# Fitting a nanobody to an oxidoreductase C-terminal domain

How do you cover a surface that mixes oily side chains with charges and exposed backbone? Burying the oily parts pays, but polar groups stripped of water need new partners. That is the problem posed by our target, a bacterial oxidoreductase C-terminal domain-containing protein. Every structure and binding effect you will meet is a computed prediction rather than an experimental finding.

The target: MPWQWSDQYDLKLQMAGIKNECDRTVLRGAPSSQRFCIFHLKEDRLHCVEAINSPQEFASGKQFIAAGARIDVERLGNPAVPLNDAIA

The starting nanobody: QVQLVESGGGSVQAGGSLRLSCAASGQNFRIFLMGWFRQAPGKEREGVAALNAFSGRTYYADSVKGRFTVSLDNAKNTVYLQMNSLKPEDTALYYCAALVLVRKSSDNISLETYWGQGTQVTVSA

Here is the predicted structure of the unmutated complex.
Amino acid sequence: MPWQWSDQYDLKLQMAGIKNECDRTVLRGAPSSQRFCIFHLKEDRLHCVEAINSPQEFASGKQFIAAGARIDVERLGNPAVPLNDAIA
Amino acid sequence: QVQLVESGGGSVQAGGSLRLSCAASGQNFRIFLMGWFRQAPGKEREGVAALNAFSGRTYYADSVKGRFTVSLDNAKNTVYLQMNSLKPEDTALYYCAALVLVRKSSDNISLETYWGQGTQVTVSA
Repeated sequence: MPWQWSDQYDLKLQMAGIKNECDRTVLRGAPSSQRFCIFHLKEDRLHCVEAINSPQEFASGKQFIAAGARIDVERLGNPAVPLNDAIA
Repeated sequence: QVQLVESGGGSVQAGGSLRLSCAASGQNFRIFLMGWFRQAPGKEREGVAALNAFSGRTYYADSVKGRFTVSLDNAKNTVYLQMNSLKPEDTALYYCAALVLVRKSSDNISLETYWGQGTQVTVSA
């Protein structure tokens, strides 16, 4: 990262993967809550995760990227659905 | 995209004050953090002050606590840095930075960090 915001800012930003050439984003959580993730997909596979104050979801996102898992977009965007239930 | 434009830099004698401004402009964005960094010649860039746009919580480097105040005008998307009791060691190029949620289309949203071009602050003894 060319910039690192301090953990003291009550915002923990974590990013993994590459956003280039993705065709869709999925928001999980509400930005106003300052606890949410943005998932970047290409052909229903996860390529990048950006997380605000969501370290468990960030770790899962990294695993989904590495596994090349096919994503159920509707479940991924629904915080009531466990994140592991969003993979096919 | 989002553009950040700083203003308010200049020259002042030690003990004086300056007020820096940084205005964010663009479409379909929401600011999460805004802050100020500085870089003196031969030194690494360092964080000076930051503000969480939702909570209003502020953060300061130890070297400026009690002297500098950061604030945000949400209606103008403008962050300010009031710098009081300036010292020669505050001489630096001051940069505004913002962490921003940007929606480029219905299916394209991302977190982006934007930087201004910098404004010079010079404090003479």

Numbering runs sequentially along each chain, without antibody conventions. Each step mutates the working design, our best so far, and is compared with it.

## Y59D, D107N, L111K

First up, Y59D, D107N and L111K: probably far looser, by prediction, with no reliable complex. In the starting binder, CDR2's Tyr59 lies against target Gln8 and Tyr9 and hydrogen-bonds to Asp10, while CDR3's Asp107 pairs with the Thr25 backbone and Leu111 touches Ile52. An acid beside Asp10 and a charge replacing leucine are both plausible liabilities.

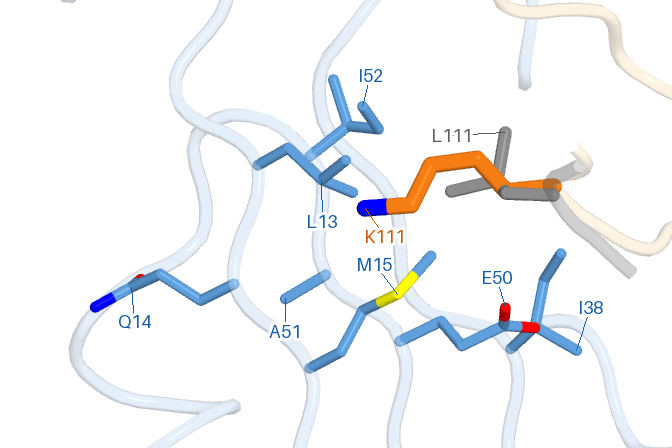
L111K overlaid on the earlier pose near target Ile38, Glu50 and Ile52, with the old side chain gray, the new one orange and target residues blue. These views use one predicted model apiece and draw its polar contacts as dashes; the text counts only contacts that most of the models share.

## F32I, I109V, L111F

Here's the deal with F32I, I109V and L111F: predicted binding is about the same. Binder Phe111 adds contacts with target Phe36 and Ile38. Meanwhile, CDR1 position 32 gives up Pro31 and Phe36, and Val109 loses Ile38. Gains and losses may cancel.

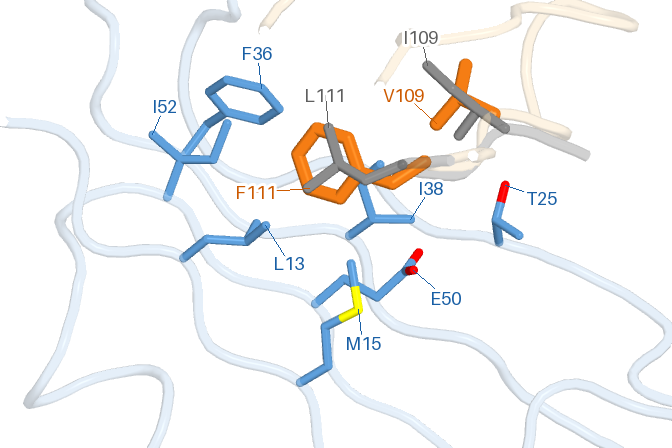
L111F and I109V with target Thr25, Phe36, Ile38 and Ile52.

## G35R, S55N, Y59S, D107V

With G35R, S55N, Y59S and D107V, predicted affinity sinks below the working design. Binder Arg35 reaches target Trp3, Trp5 and Gln8, but positions 55 and 59 both surrender their hydrogen bonds to Asp10, a possible cause. Val107 retains the backbone pairing with target Thr25, which needs no particular side chain.

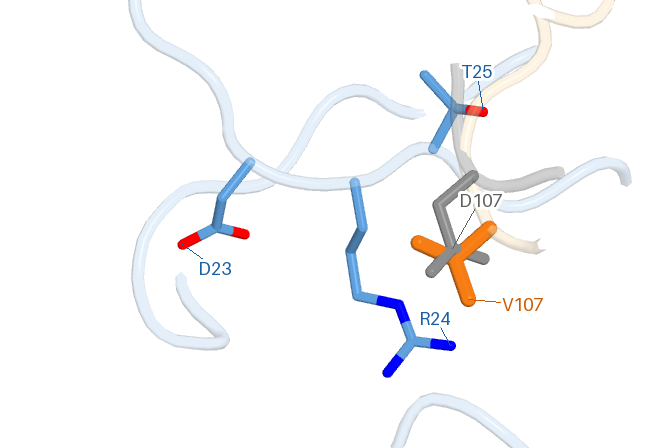
D107V beside target Asp23, Arg24 and Thr25.

## I109V

Assuming the binder acquires I109V alone, the complex is expected to be as stable as before. Valine, one carbon smaller, preserves both the backbone hydrogen bond to target Thr25 and the contact with Ile38. That carbon seems dispensable, and we keep the starting design.

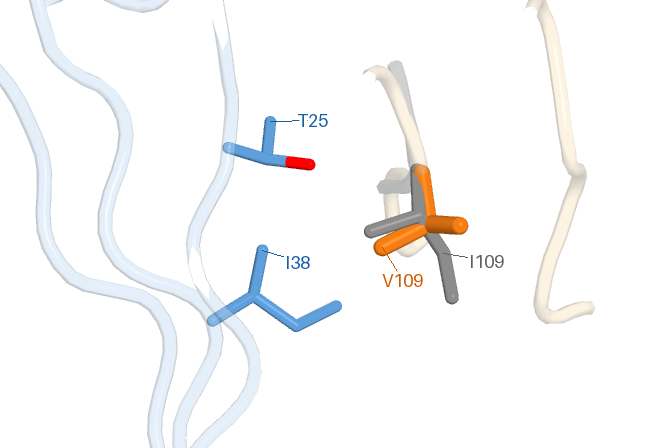
I109V with target Thr25 and Ile38.

## A50K, A97G, L111P

Now, when it comes to A50K, A97G and L111P, modelled binding gets much worse, and no dependable pose emerges. Binder Ala50 and Ala97 originally nestle against target Tyr9 and Trp3. Lysine may crowd the first, and glycine would strip the second of its methyl partner. Proline also lacks the backbone NH available to Leu111, whose backbone bonds to target Lys19 and Glu50.

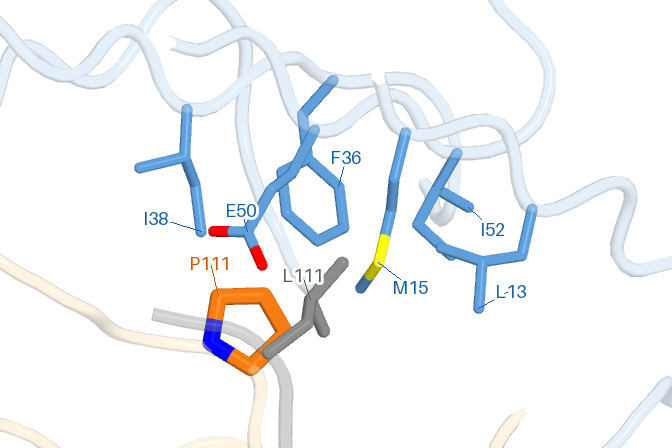
L111P overlaid on the earlier pose near target Ile38, Glu50 and Ile52.

## A98L, L99F, S110P

A quick pass on A98L, L99F and S110P: they seem to hurt predicted binding badly, leaving the docking unresolved. Before mutation, binder Ala98 grazes target Trp5, Leu99 touches Trp5 and Leu13, and Ser110 meets Lys19. Added bulk or a stiffened backbone could distort CDR3, but we cannot single out a mutation.

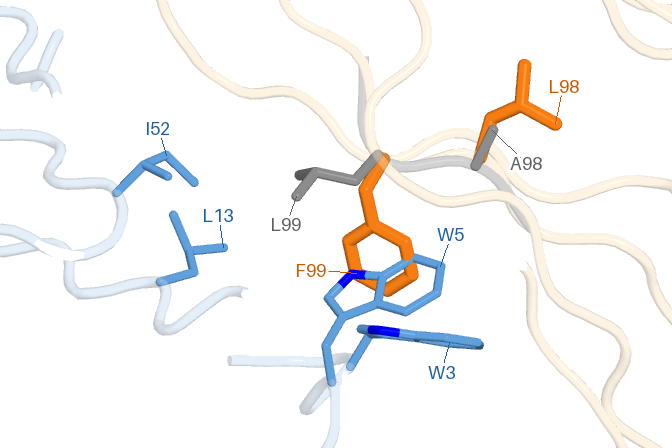
L99F and A98L overlaid on the earlier pose near target Trp3, Trp5 and Leu13.

## F32K, L33M, N52P, L111F

Next, F32K, L33M, N52P and L111F: probably looser, the prediction says. Binder Met33 preserves leucine's contacts, Lys32 bonds to the target backbone at Pro31 and Ser33, and Phe111 spreads across more hydrophobic surface. However, Pro52 abandons target Asp10 and Gln34, and binder Tyr59 also releases Asp10. Disruption of CDR2 may outweigh the gains.

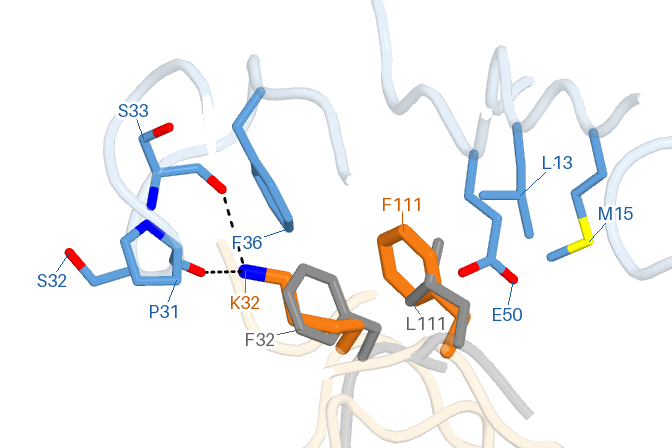
L111F and F32K with target Leu13, Pro31, Ser33 and Phe36.

## F32N, L101V, L111Y

Here's the story with F32N, L101V and L111Y: the variant is predicted to bind far worse, with no trustworthy placement. Binder Phe32 and CDR3's Leu101 normally cover target Pro31, Phe36 and Ile38 between them. These mutations plausibly thin that oily cover while asking the interface to accommodate a tyrosine hydroxyl.

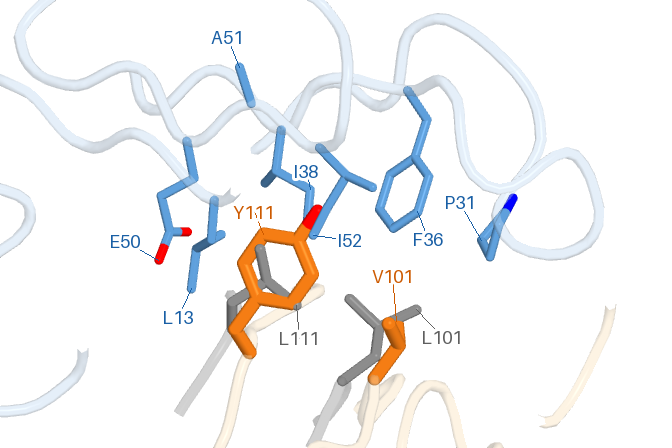
L111Y and L101V with target Pro31, Phe36, Ile38 and Ile52.

## A97F, N108F, S110R, T113S

With A97F, N108F, S110R and T113S, computed affinity falls far below the working design, and the pose is uncertain. Binder Ala97 and Thr113 both touch target Trp3, so a new ring could crowd it while serine removes a methyl. Arg110 might also repel target Lys19.

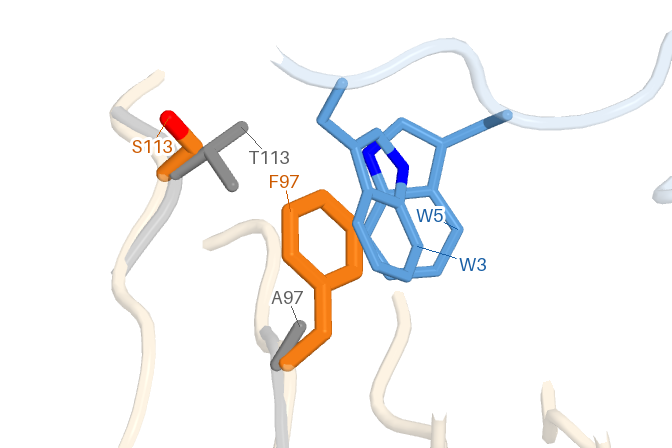
T113S and A97F overlaid on the earlier pose near target Trp3 and Trp5.

## L33K, N52I, Y59F, N108Y

Give the binder L33K, N52I, Y59F and N108Y, and the modelled complex is about as stable as before. Positions 52 and 59 lose their hydrogen bonds to target Asp10, and Lys33 leaves Tyr9 and Leu11. Perhaps in compensation, Ile52 picks up Leu11, while Tyr108 lies along target Cys22 through Thr25 and bonds to His40. Those Asp10 bonds appear negotiable.

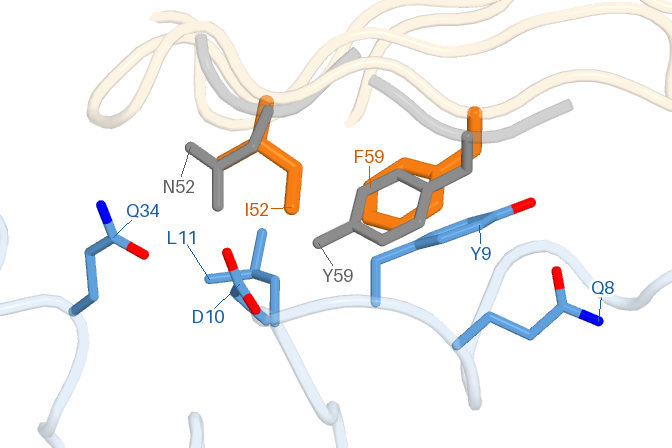
Y59F and N52I with target Tyr9, Asp10, Leu11 and Gln34.

## R30L, G35D, L99K, L101V

As for R30L, G35D, L99K and L101V, predicted binding gets much worse, without a credible complex. Binder positions 35 and 99 originally face target Trp5, and placing charges beside that ring could be costly. Val101 also offers less reach toward target Pro31 and Ile38.

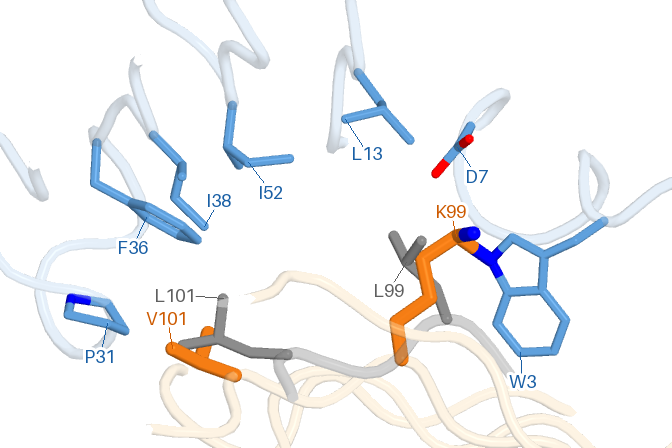
L99K and L101V with target Trp3, Leu13, Pro31 and Ile38.

## F54K, Y59W, L99F, I109L

A quick look at F54K, Y59W, L99F and I109L: they seem to help predicted binding, and all four enter the working design. Binder Lys54 replaces ring contact at target Ser32 with hydrogen bonds to the Ser32 and Ser33 backbone. Phe99 adds target Leu11 and Ile52 to Trp5 and Leu13. Trp59 forgoes the Asp10 bonds, and Leu109 keeps isoleucine's contacts. Credit stays shared, but L99F evidently need not cause the collapse we saw alongside A98L and S110P.

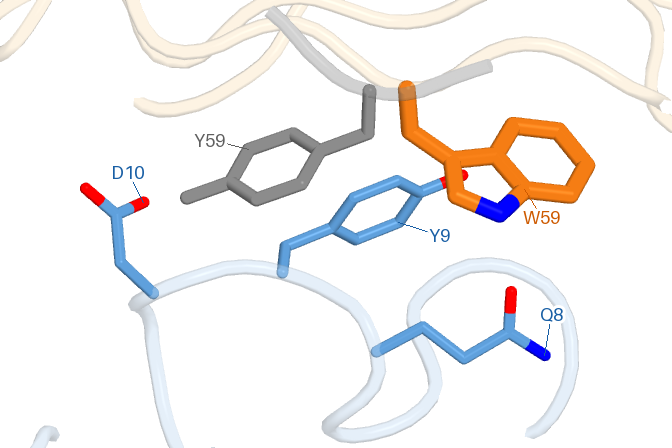
Y59W beside target Gln8, Tyr9 and Asp10.

## S110W

Next, S110W: probably indistinguishable from the working design in predicted binding. Binder Ser110 hydrogen-bonds to target Lys19, whereas tryptophan finds no lasting partner. Neither that bond nor extra bulk seems to matter much, and serine stays.

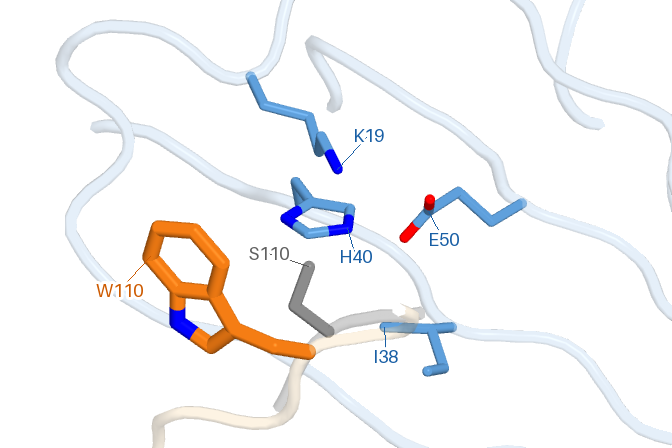
S110W near target Lys19, His40 and Glu50.

## L109V

Here's the deal with L109V: it is predicted to bind better, so we carry it forward. Binder Val109 keeps target Thr25 and Ile38 and adds Leu27, although Phe99 loses Ile52. Its branched shape may suit backbone pairing with a strand. Our earlier neutral valine replaced isoleucine, which branches the same way, in a different background.

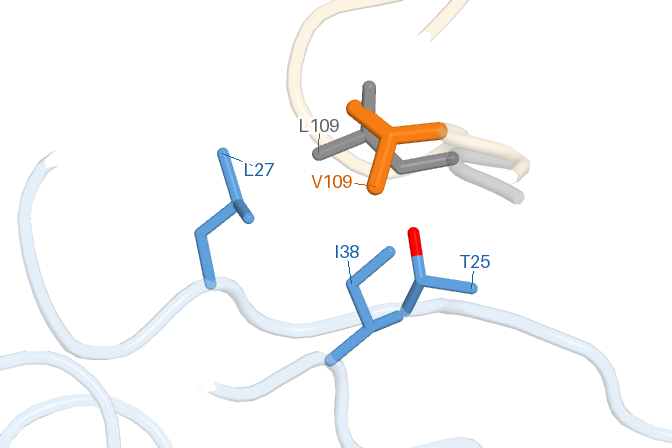
L109V with target Thr25, Leu27 and Ile38.

## W59Y

With W59Y, predicted affinity drops far below the working design. Binder Trp59 only brushes target Tyr9 and Asp10, and tyrosine actually contacts Tyr9 more firmly. But the pose shifts, binder Asn52 loses Asp10, and framework Phe37 loses Gln4. The cost may lie in that rearrangement, since the local contacts don't explain it.

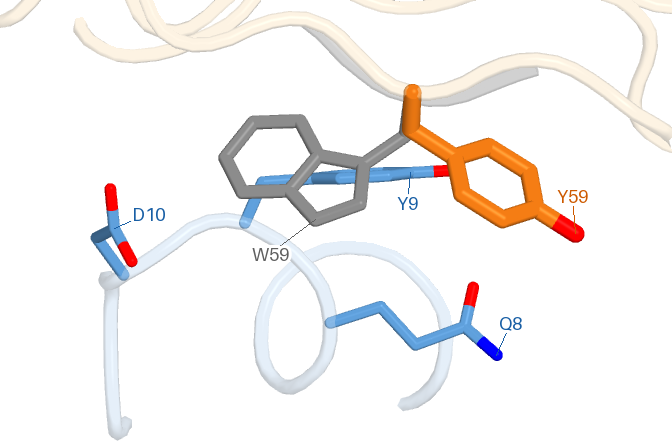
W59Y beside target Gln8, Tyr9 and Asp10.

## F32G, L33I, R103Y

If the binder takes F32G, L33I and R103Y, the complex is expected to be much less stable, with no well-defined arrangement. Binder Phe32 now spans target Leu11, Pro31, Gln34 and Phe36, making its missing ring the natural suspect. Still, Leu33 also touches target Trp5 and Leu11, and Arg103 skims Leu27.

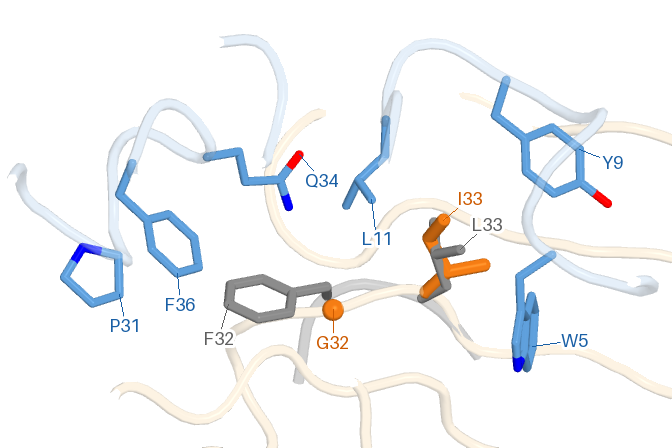
L33I and F32G overlaid on the earlier pose near target Trp5, Leu11, Pro31 and Phe36.

## R30T, L33I, K54A, L101F

Turning to R30T, L33I, K54A and L101F, modelled binding gets worse. Binder Ile33 keeps leucine's partners, and Phe101 adds target Phe36 and Ile38. But Thr30 lets go of Pro31 and Ser32, Ala54 loses Ser33 and Gln34, and Asn52 releases Asp10. Uncovering the target's short helix, Pro31 through Ser33, may be the price.

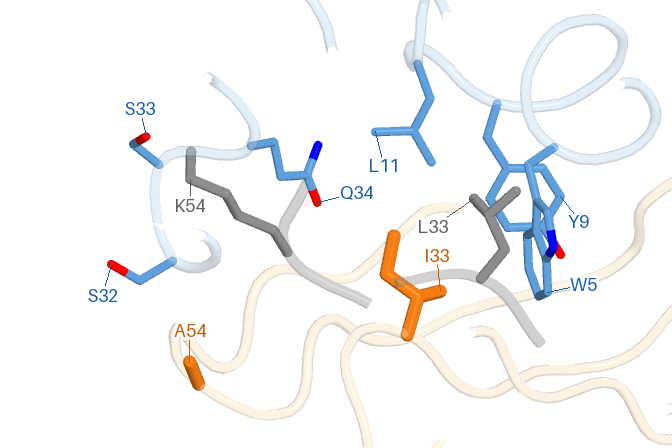
L33I and K54A with target Trp5, Leu11, Ser32 and Gln34.

## R30I, W59Y, L101F

A quick pass on R30I, W59Y and L101F: they seem to help predicted binding, and all three join the working design. Binder Ile30 maintains contact with target Pro31 and Ser32, while Phe101 extends from Pro31 to Leu27, Phe36 and Ile38. That broader cover may offset Asn52's lost bond to target Asp10. Tyr59 merely grazes target Gln8, so a mutation that hurts alone is accommodated in this company.

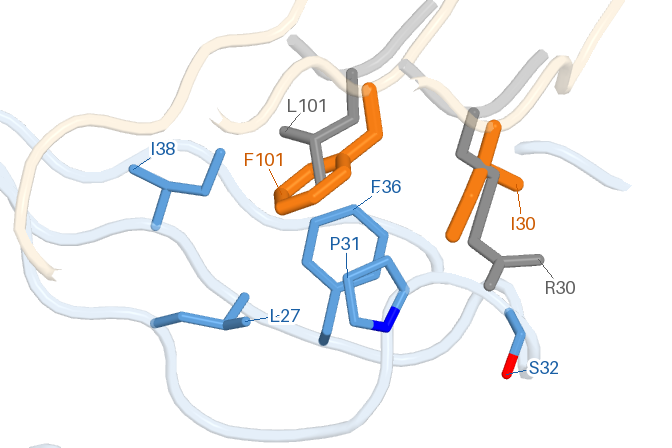
L101F and R30I with target Leu27, Pro31, Phe36 and Ile38.

## F99V

Now flagging F99V: probably far looser, by prediction. Binder Phe99 reaches target Met1, Trp3 and Leu11, but valine retains only Trp3. Binder Ile30 also leaves the helix, and Leu111 loses target Phe36. Hydrogen bonds around target Asp10 return without rescuing the variant, suggesting that hydrophobic reach matters more here. Phenylalanine stays.

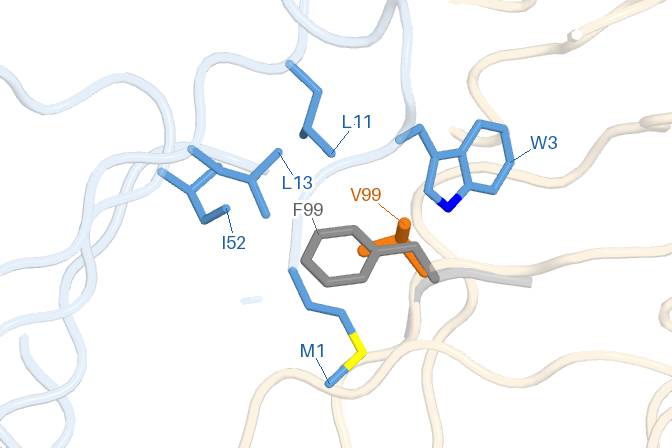
F99V with target Met1, Trp3 and Leu11.

## What this target wants

The best design carries R30I, F54K, L99F, L101F and I109V, with tyrosine back at 59, and is predicted to bind far better than the start.

Its sequence: QVQLVESGGGSVQAGGSLRLSCAASGQNFIIFLMGWFRQAPGKEREGVAALNAKSGRTYYADSVKGRFTVSLDNAKNTVYLQMNSLKPEDTALYYCAAFVFVRKSSDNVSLETYWGQGTQVTVSA

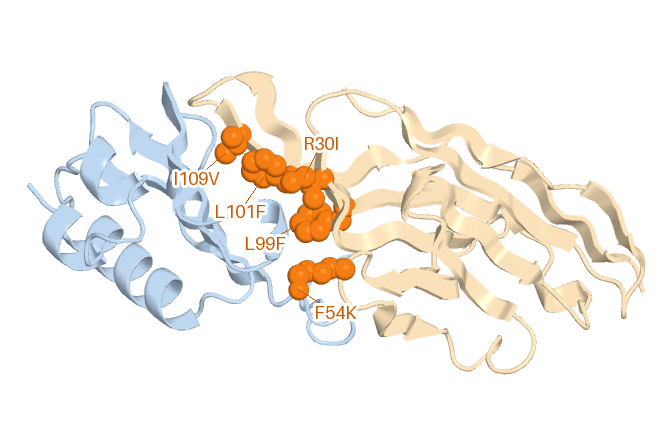
The final complex, with the target pale blue, the binder pale orange and side chains differing from the start as orange spheres.

The predictions favor broad hydrophobic cover. Binder position 99 has the clearest case for a large ring, against target Trp3 and Leu11. Phe32 and Phe101 cover target Pro31 and Phe36, while compact Val109 and Leu111 meet Ile38. Binder Leu33, Phe37, small Ala97 and Thr113 gather around target Trp3.

At the edges, the favored design pairs binder backbone at 107 through 109 with target Thr25, sets Ile30 and long, polar Lys54 against the helix, and meets Asp10 with Ser55 and a salt bridge from Arg57. Position 110 appears permissive, while the preference at 59 depends on context.

Avoid shrinking position 99 to valine. More tentatively, since these mutations come in groups, avoid stripping bulk from 32 or 101, putting charges at 99 or 111, or introducing proline into the contacting loops. The predictions favor keeping the oily surface covered, even at the expense of an individual hydrogen bond.